# Antibody substitutions at the tail of a carrier domain

A valine ends the target chain, placing a branched, hydrophobic side chain at the tip of a short glycine and serine tail. The target is a carrier domain-containing protein from Actinomycetes, possibly just one domain of it, and the binder is an antibody Fv.

Target sequence: MTAPALDDWLAEKIAGYLSVTPESVDRDRSLADYGLDSVYAVTLCGEIEDEFGLVVEPTLAWDHPTVNAMSDHLETLLGSGV

Starting Fv: VH: QVQLQESGPGLVKPSETLSLTCTVSGGSIISSKYSWGWIRQPPGKGLEWIGSIARLGYTLYNPSLKSRVTISVDTSKNQFSLKMNSMTAADTAVYYCARIDVLESPDDPGRPYSVLGYWGQGTLVTVSS VL: QSALTQPPSVSGAPGQRVAISCTGSSANIGRGRGVHWYQQLPRTAPKLLIYGNNNRLSGVPDRFSGSQSGTSASLVITGLQPEDEADYFCQSRDRSLRASVFGTGTKVTVL

Predicted starting complex, target first:
Amino acid sequence: MTAPALDDWLAEKIAGYLSVTPESVDRDRSLADYGLDSVYAVTLCGEIEDEFGLVVEPTLAWDHPTVNAMSDHLETLLGSGV
Amino acid sequence: QVQLQESGPGLVKPSETLSLTCTVSGGSIISSKYSWGWIRQPPGKGLEWIGSIARLGYTLYNPSLKSRVTISVDTSKNQFSLKMNSMTAADTAVYYCARIDVLESPDDPGRPYSVLGYWGQGTLVTVSS
Amino acid sequence: QSALTQPPSVSGAPGQRVAISCTGSSANIGRGRGVHWYQQLPRTAPKLLIYGNNNRLSGVPDRFSGSQSGTSASLVITGLQPEDEADYFCQSRDRSLRASVFGTGTKVTVL
Repeated sequence: MTAPALDDWLAEKIAGYLSVTPESVDRDRSLADYGLDSVYAVTLCGEIEDEFGLVVEPTLAWDHPTVNAMSDHLETLLGSGV
Repeated sequence: QVQLQESGPGLVKPSETLSLTCTVSGGSIISSKYSWGWIRQPPGKGLEWIGSIARLGYTLYNPSLKSRVTISVDTSKNQFSLKMNSMTAADTAVYYCARIDVLESPDDPGRPYSVLGYWGQGTLVTVSS
Repeated sequence: QSALTQPPSVSGAPGQRVAISCTGSSANIGRGRGVHWYQQLPRTAPKLLIYGNNNRLSGVPDRFSGSQSGTSASLVITGLQPEDEADYFCQSRDRSLRASVFGTGTKVTVL
């Protein structure tokens, strides 16, 4: 079948970094307020590039600071988010 | 150049499943630049985005339709398809397939826009008992 | 408020200026994700004219221009031509709905 939805994939990655369940992640809360540090932000960019074949700026988590904002940006880059 | 053509039944009974196919010619459905979408327009009314499929099979659906919609790609036939379950009279519409382009503004490089850049001719689907 | 609001119709004589408003919310146009405009000639598929508020697609005459301010956008046609008679739709992504939403459509009539 198809890959999971991008926003769900992203919530799982963020939940893993924060050691919480994906269901407990508030997708509109600032990742900085959750304590996402620059090491995890860089790691996330690499995982996005590997999974989706995208090139993303290293400032991704700063420029799009929530799961929903980041998902929306990545969906635009993929072309799925018209 | 690139052409998109919808095909499928023009008449569907209530509660049945709609199955439409979009054939891409003059270009490859496997592309690092393009994604593919479905849009519908009830007669005399406005446009509704149904969903999109990007490379590697990633989909995004209109949440109001998500429970009954599946979009898929057949690379061997250079086609993508729409399946929509549980059709009702409210689903009567012209169905369009489209190519989705990711464009940047000349004045703001690095700010991408995902747009319905090229549309098929559309096919009328009537839901009637 | 799931759709962007447009006037149902506007009209002008050849050579005149018409403007089409597109009113949304902070969840869509107000997020700055870009407003796109489509022209639909009678009995044809829509065709993209303008993307990202003000960028004309190649081949679109410069008498078509777009703008965005706050939660609203506008398409302006100057030097109105008979072939401009069509329906026009705006489009924006809506973050709350996680969906692409279209405007209600505006019929442009050339008198």

Numbering is sequential along each chain rather than following an antibody scheme. Every structure and change in binding here is a prediction, not a measurement. Each step is made on, and compared with, the best design so far, called the reference.

## 1. Heavy-chain Ser52→Asn + Ile100→Leu + Val115→Tyr

Computed binding goes down sharply. In the reference, heavy-chain Ser52 hydrogen-bonds to the backbone of target Ser80, while heavy-chain Ile100 lies against target Gly79 and Val82. Reshaping this cradle may crowd the tail, but the variant has no reliable pose to show it.

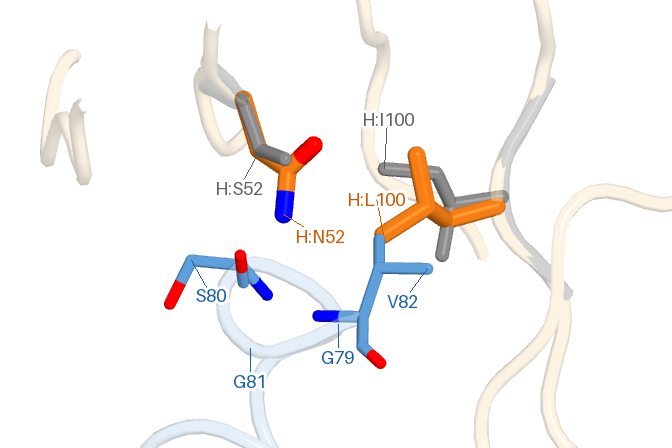
Heavy-chain Ile100→Leu + Ser52→Asn overlaid on the reference pose, with old side chains gray, new ones orange and target Gly79 to Val82 blue. Throughout, dashed lines are the polar contacts of just the one model drawn; only those that persist from model to model count as bonds in the text.

## 2. Heavy-chain Ser35→Thr + Ser52→Phe + light-chain Arg33→Lys

Computed binding again falls steeply. The two heavy-chain serines originally hydrogen-bond to the target backbone at Leu78 and Ser80, and light-chain Arg33 pairs with target Asp72. The new contacts are uncertain, though room so near the backbone is probably scarce.

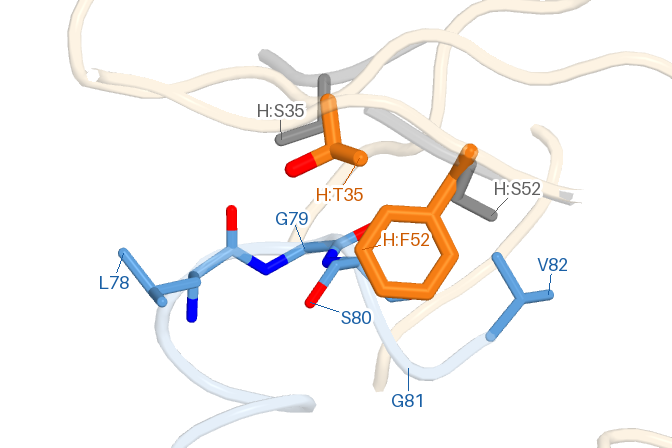
Heavy-chain Ser52→Phe + Ser35→Thr on the reference pose, beside target Leu78 to Val82.

## 3. Heavy-chain Tyr58→Phe + light-chain Arg93→Lys + Arg98→Asn

The result is a large drop in computed binding. Light-chain Arg93 and Arg98 form salt bridges with target Glu75 and Asp7, and only the lysine preserves a charge. Heavy-chain Tyr58, against target Ala3 and Phe52, loses its hydroxyl. With no dependable structure, the cause stays open.

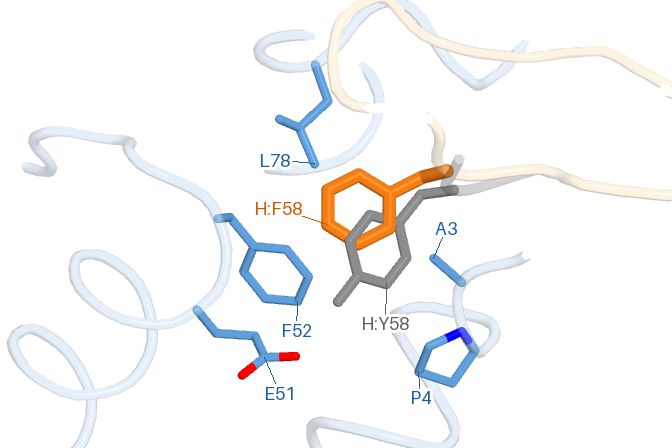
Heavy-chain Tyr58→Phe near target Ala3, Glu51 and Phe52.

## 4. Heavy-chain Ser52→Asn + Tyr58→Trp + Leu116→Ile

Computed binding goes down. The original residues touch target Ser80, Phe52 and Val82, respectively. Extra bulk or shifted branching may fit these surfaces poorly, although the variant cannot be placed with confidence.

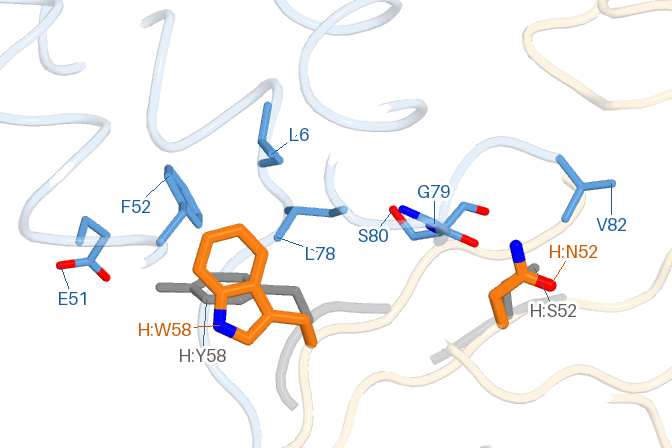
Heavy-chain Tyr58→Trp + Ser52→Asn on the reference pose, near target Phe52, Leu78 and Ser80.

## 5. Heavy-chain Arg55→Ile + Pro112→Leu + light-chain Ser100→Val

These substitutions lower computed binding. Heavy-chain Pro112 rests on target His73, Thr76 and Leu77, and light-chain Ser100 on target Val82. Losing proline's rigid ring could loosen CDR-H3, but no clear pose emerges.

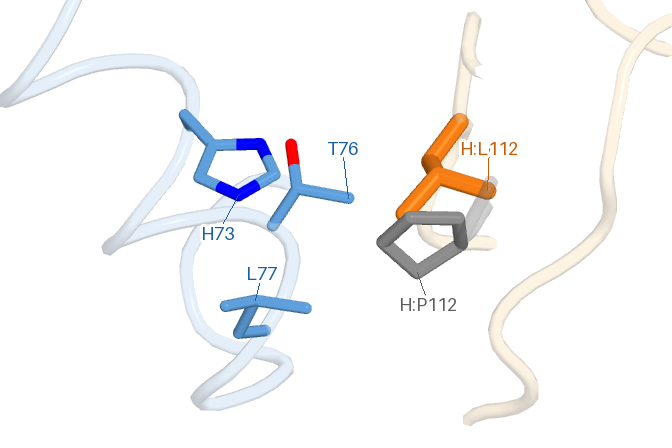
Heavy-chain Pro112→Leu beside target His73, Thr76 and Leu77.

## 6. Heavy-chain Tyr58→Asp + Tyr113→Leu + light-chain Arg95→Asn

Computed binding goes far down. The variant gives up an aromatic ring against target Phe52 and the arginine paired with target Asp28. Its geometry is unresolved, but aspartate seems ill suited to a nonpolar patch near target Glu51.

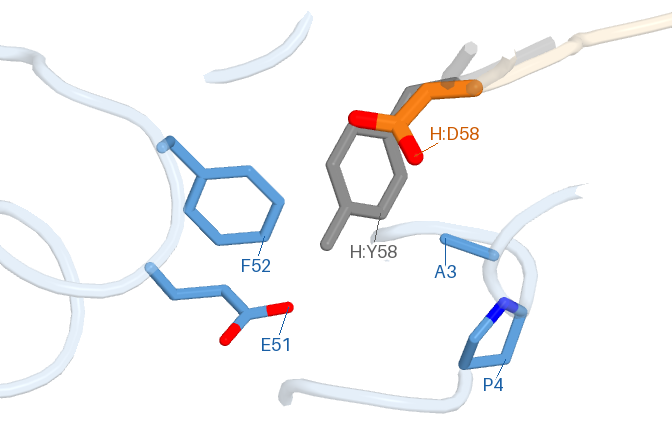
Heavy-chain Tyr58→Asp on the reference pose, near target Ala3, Glu51 and Phe52.

## 7. Heavy-chain Gly57→Thr + light-chain Arg33→Asn + Arg93→Leu

Computed binding holds about level, and the starting Fv remains the reference. Light-chain Asn33 replaces the salt bridge to target Asp72 with a hydrogen bond. Light-chain Leu93 loses the bridge to target Glu75 but adds packing on target Val82. Heavy-chain Tyr58 leaves target Ala3 and hydrogen-bonds to that glutamate, while heavy-chain position 57 makes no lasting contact. The new interactions plausibly offset the lost ones.

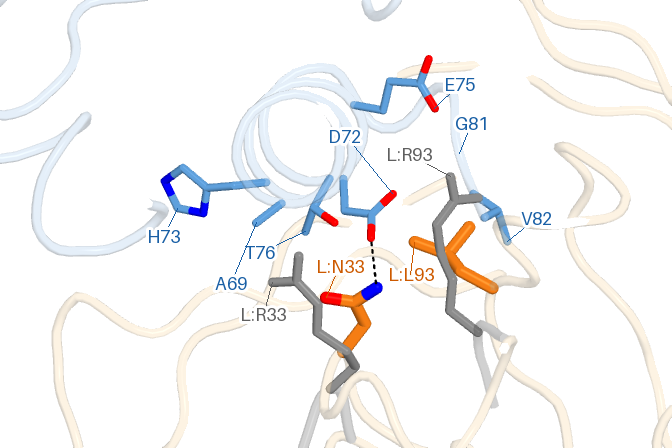
Light-chain Arg93→Leu + Arg33→Asn with target Asp72, Glu75, Gly81 and Val82.

## 8. Heavy-chain Tyr58→His + light-chain Arg93→Ala + Ser100→Thr

Computed binding declines. Histidine offers target Phe52 a smaller, more polar ring, alanine cannot pair with target Glu75, and threonine adds bulk by target Val82. Any could contribute, as the bound arrangement is uncertain.

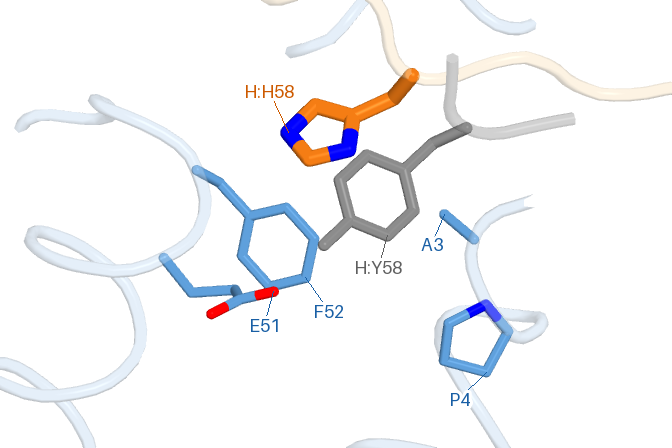
Heavy-chain Tyr58→His near target Ala3, Pro4, Glu51 and Phe52.

## 9. Heavy-chain Ser35→Asn + Ala54→Gln + Tyr58→Lys

A steep fall in computed binding follows. Heavy-chain Ser35 and Ala54 both meet target Leu78, where longer side chains may not fit, and lysine removes the ring against target Phe52. No trustworthy pose confirms either explanation.

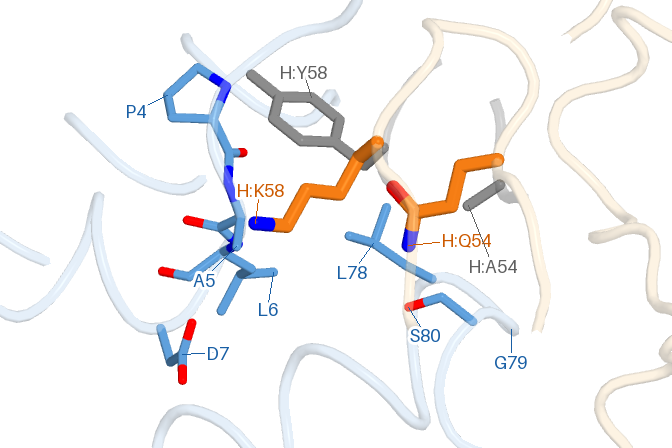
Heavy-chain Tyr58→Lys + Ala54→Gln on the reference pose, near target Leu6, Asp7 and Leu78.

## 10. Heavy-chain Tyr58→Phe + light-chain Arg93→Val + Ser100→Arg

Computed binding drops a long way. Valine cannot keep the salt bridge to target Glu75, and a long, charged arginine replaces the serine against target Val82. Crowding is plausible, though the new contacts are unknown.

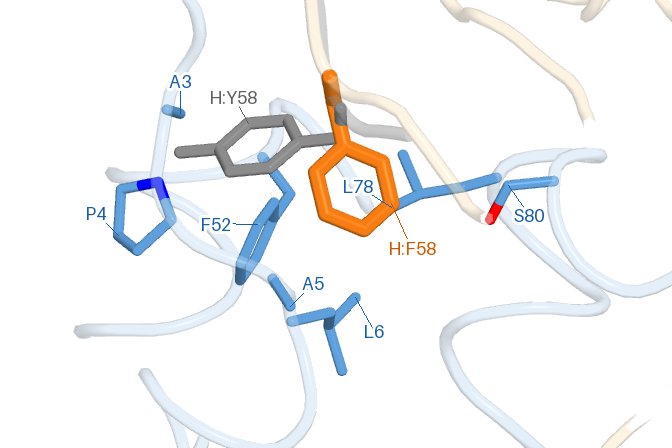
Heavy-chain Tyr58→Phe on the reference pose, near target Ala3, Leu6 and Phe52.

## 11. Heavy-chain Leu60→Ser + Pro112→Ala + light-chain Arg33→His

This combination sends computed binding sharply down. Both heavy-chain substitutions trim packing surface, against target Ser80 and the target helix around Thr76. Histidine, mostly neutral, is an unlikely salt-bridge partner for target Asp72. The complex is too uncertain to say more.

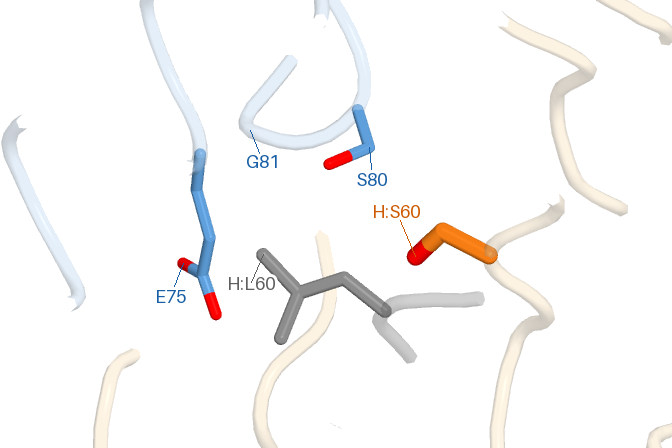
Heavy-chain Leu60→Ser with target Glu75, Ser80 and Gly81.

## 12. Heavy-chain Ile29→Val + Ser114→Ala + light-chain Ser100→Ala

Computed binding goes up, and this variant becomes the reference. Both alanines keep the serines' contact with target Val82, and heavy-chain Ala114 now touches target Gly79 as well as Thr76. Removing hydroxyls beside a hydrophobic valine may make it easier to bury. Heavy-chain Arg55 also gains a hydrogen bond to the backbone of target Gly53. Heavy-chain position 29 has no steady contact either way, but no substitution can be credited alone.

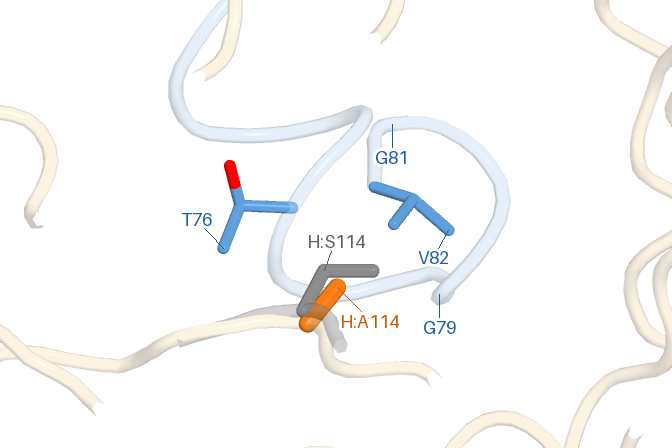
Heavy-chain Ser114→Ala beside target Thr76, Gly79 and Val82.

## 13. Heavy-chain Leu56→Tyr + light-chain Arg33→Asn + Ala100→Val

Computed binding goes down. Heavy-chain Tyr56 trades packing on target Phe52 for packing and a backbone hydrogen bond at target Gly53. Light-chain Asn33 hydrogen-bonds to target Asp72, and light-chain Val100 still touches target Val82. The cost may lie partly elsewhere: light-chain Arg98 loses a salt bridge to target Glu75 and nears the like-charged target Arg27, while heavy-chain Ala114 leaves target Gly79.

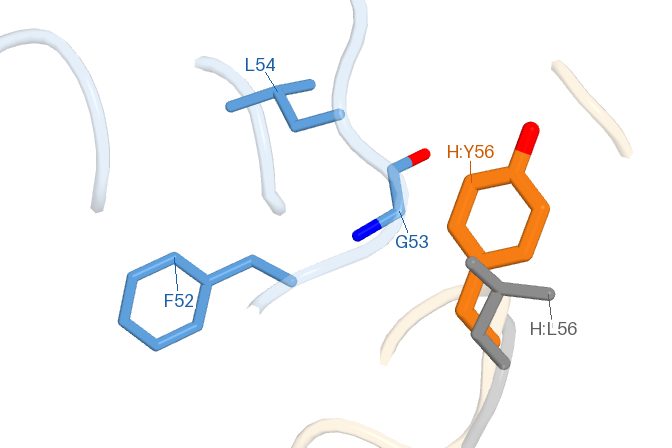
Heavy-chain Leu56→Tyr near target Phe52, Gly53 and Leu54, with the earlier binder overlaid on the new pose.

## 14. Heavy-chain Ser35→Thr + Tyr58→His + Ala114→Leu

The loss in computed binding is large. In this reference, heavy-chain Tyr58 lies on target Leu6, Leu78 and Ser80 and hydrogen-bonds to target Glu75. Histidine may fall short of these, and leucine may overfill the alanine's space by the tail. Neither idea has a firm pose behind it.

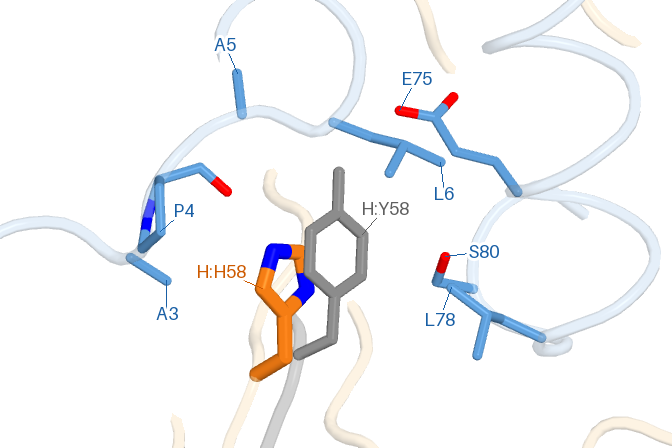
Heavy-chain Tyr58→His on the reference pose, near target Leu6, Glu75, Leu78 and Ser80.

## 15. Heavy-chain Ala114→Asn + light-chain Arg33→Lys + Gln91→Tyr

Computed binding falls heavily. Heavy-chain Ala114 presses against target Val82, whose backbone hydrogen-bonds to light-chain Gln91. Enlarging both could exclude the valine, though the variant's placement is unsettled.

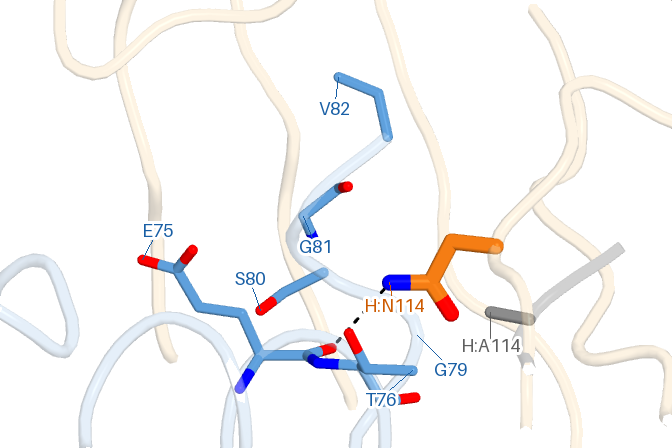
Heavy-chain Ala114→Asn beside target Thr76, Gly79 and Val82.

## 16. Heavy-chain Arg55→Gln + Leu56→Asn + Leu60→Phe

Computed binding goes up strongly, making this the new reference. Where heavy-chain Leu60 touches target Glu75 and Ser80, phenylalanine spans target Ala3, Leu6, Leu78 and Ser80, a largely nonpolar patch that should suit a broad ring. Heavy-chain Gln55 hydrogen-bonds to the target backbone at Leu77 instead of Gly53. Heavy-chain Asn56 stays against target Phe52 and adds a bond to its backbone.

Heavy-chain Tyr58 and Thr59 also engage target Met1, while heavy-chain Ser52 releases target Ser80. A fuller grip on both ends of the target chain may explain the gain, which belongs to the substitutions jointly.

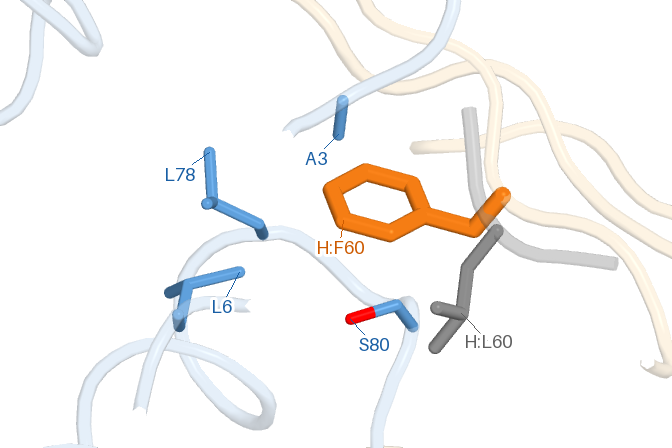
Heavy-chain Leu60→Phe with target Ala3, Leu6, Leu78 and Ser80, the earlier binder overlaid on the new pose.

## 17. Heavy-chain Tyr58→Gly + Thr59→Ser + light-chain Arg33→Lys

Computed binding goes down steeply. In the reference, heavy-chain Tyr58 covers target Met1 to Pro4 and Phe52, and hydrogen-bonds to target Glu51. Glycine removes that side chain and may loosen the neighbouring backbone pairing with target Met1 and Ala3. Lysine may not bridge target Asp72 and Glu75 as arginine does. The variant yields no convincing pose.

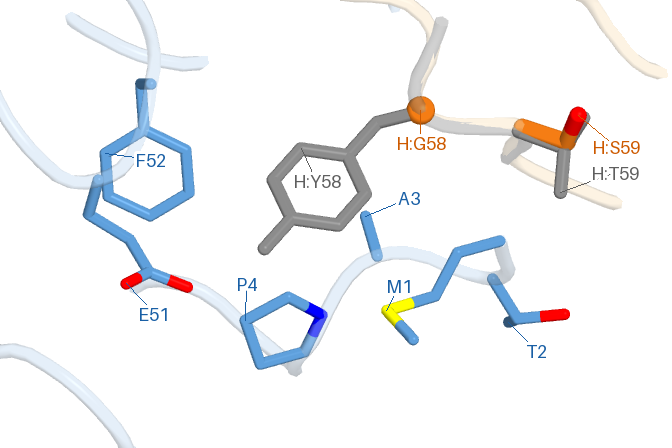
Heavy-chain Tyr58→Gly + Thr59→Ser on the reference pose, near target Met1 to Pro4, Glu51 and Phe52.

## 18. Heavy-chain Tyr113→Met + light-chain Arg31→Thr + Arg33→Tyr

Computed binding is much lower. The light-chain arginines' salt bridges to target Asp72 disappear and the pose shifts, with light-chain Tyr33 meeting target Glu49, Val56 and Pro58. Heavy-chain Gln55 loses target Leu77, and heavy-chain Tyr58 loses target Met1 and Thr2. Heavy-chain position 113 has little contact before or after, suggesting that the arginines help orient this Fv.

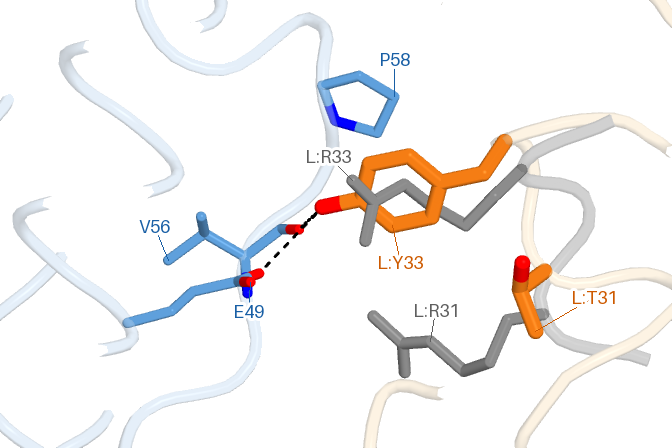
Light-chain Arg33→Tyr + Arg31→Thr near target Glu49, Val56 and Pro58, the earlier binder overlaid on the new pose.

## The resulting design and what the predictions favor

The best design is that of step 16, with computed binding far above the start and a confidently predicted interface. It carries heavy-chain Ile29→Val + Arg55→Gln + Leu56→Asn + Leu60→Phe + Ser114→Ala + light-chain Ser100→Ala.

Final Fv: VH: QVQLQESGPGLVKPSETLSLTCTVSGGSVISSKYSWGWIRQPPGKGLEWIGSIAQNGYTFYNPSLKSRVTISVDTSKNQFSLKMNSMTAADTAVYYCARIDVLESPDDPGRPYAVLGYWGQGTLVTVSS VL: QSALTQPPSVSGAPGQRVAISCTGSSANIGRGRGVHWYQQLPRTAPKLLIYGNNNRLSGVPDRFSGSQSGTSASLVITGLQPEDEADYFCQSRDRSLRAAVFGTGTKVTVL

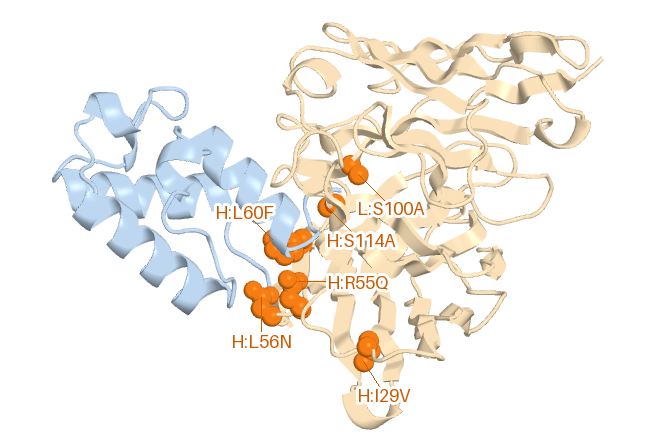
The whole final complex, with the target pale blue, the binder pale orange and side chains that differ from the start as orange spheres.

Because substitutions always come in groups, preferences at single positions are inferences. Around target Val82, the predictions favor a snug, nonpolar pocket of heavy-chain Trp49, Ile100, Ala114 and Leu116 and light-chain Ala100. Heavy-chain Ser35 and light-chain Gln91 supply hydrogen bonds to the nearby target backbone.

In heavy-chain CDR-H2, they favor aromatic Tyr58 and Phe60 against the target's N-terminal region, backbone pairing through heavy-chain Thr59, and amides at heavy-chain positions 55 and 56. Light-chain arginines at 31, 33, 93, 95 and 98 complement target Asp7, Asp72 and Glu75, although step 7 suggests that other contacts can replace some salt bridges.

The predictions disfavor combinations that replace heavy-chain Tyr58 or Pro112, enlarge heavy-chain Ser35 or Ser52, or put anything larger than serine at heavy-chain 114 or light-chain 100.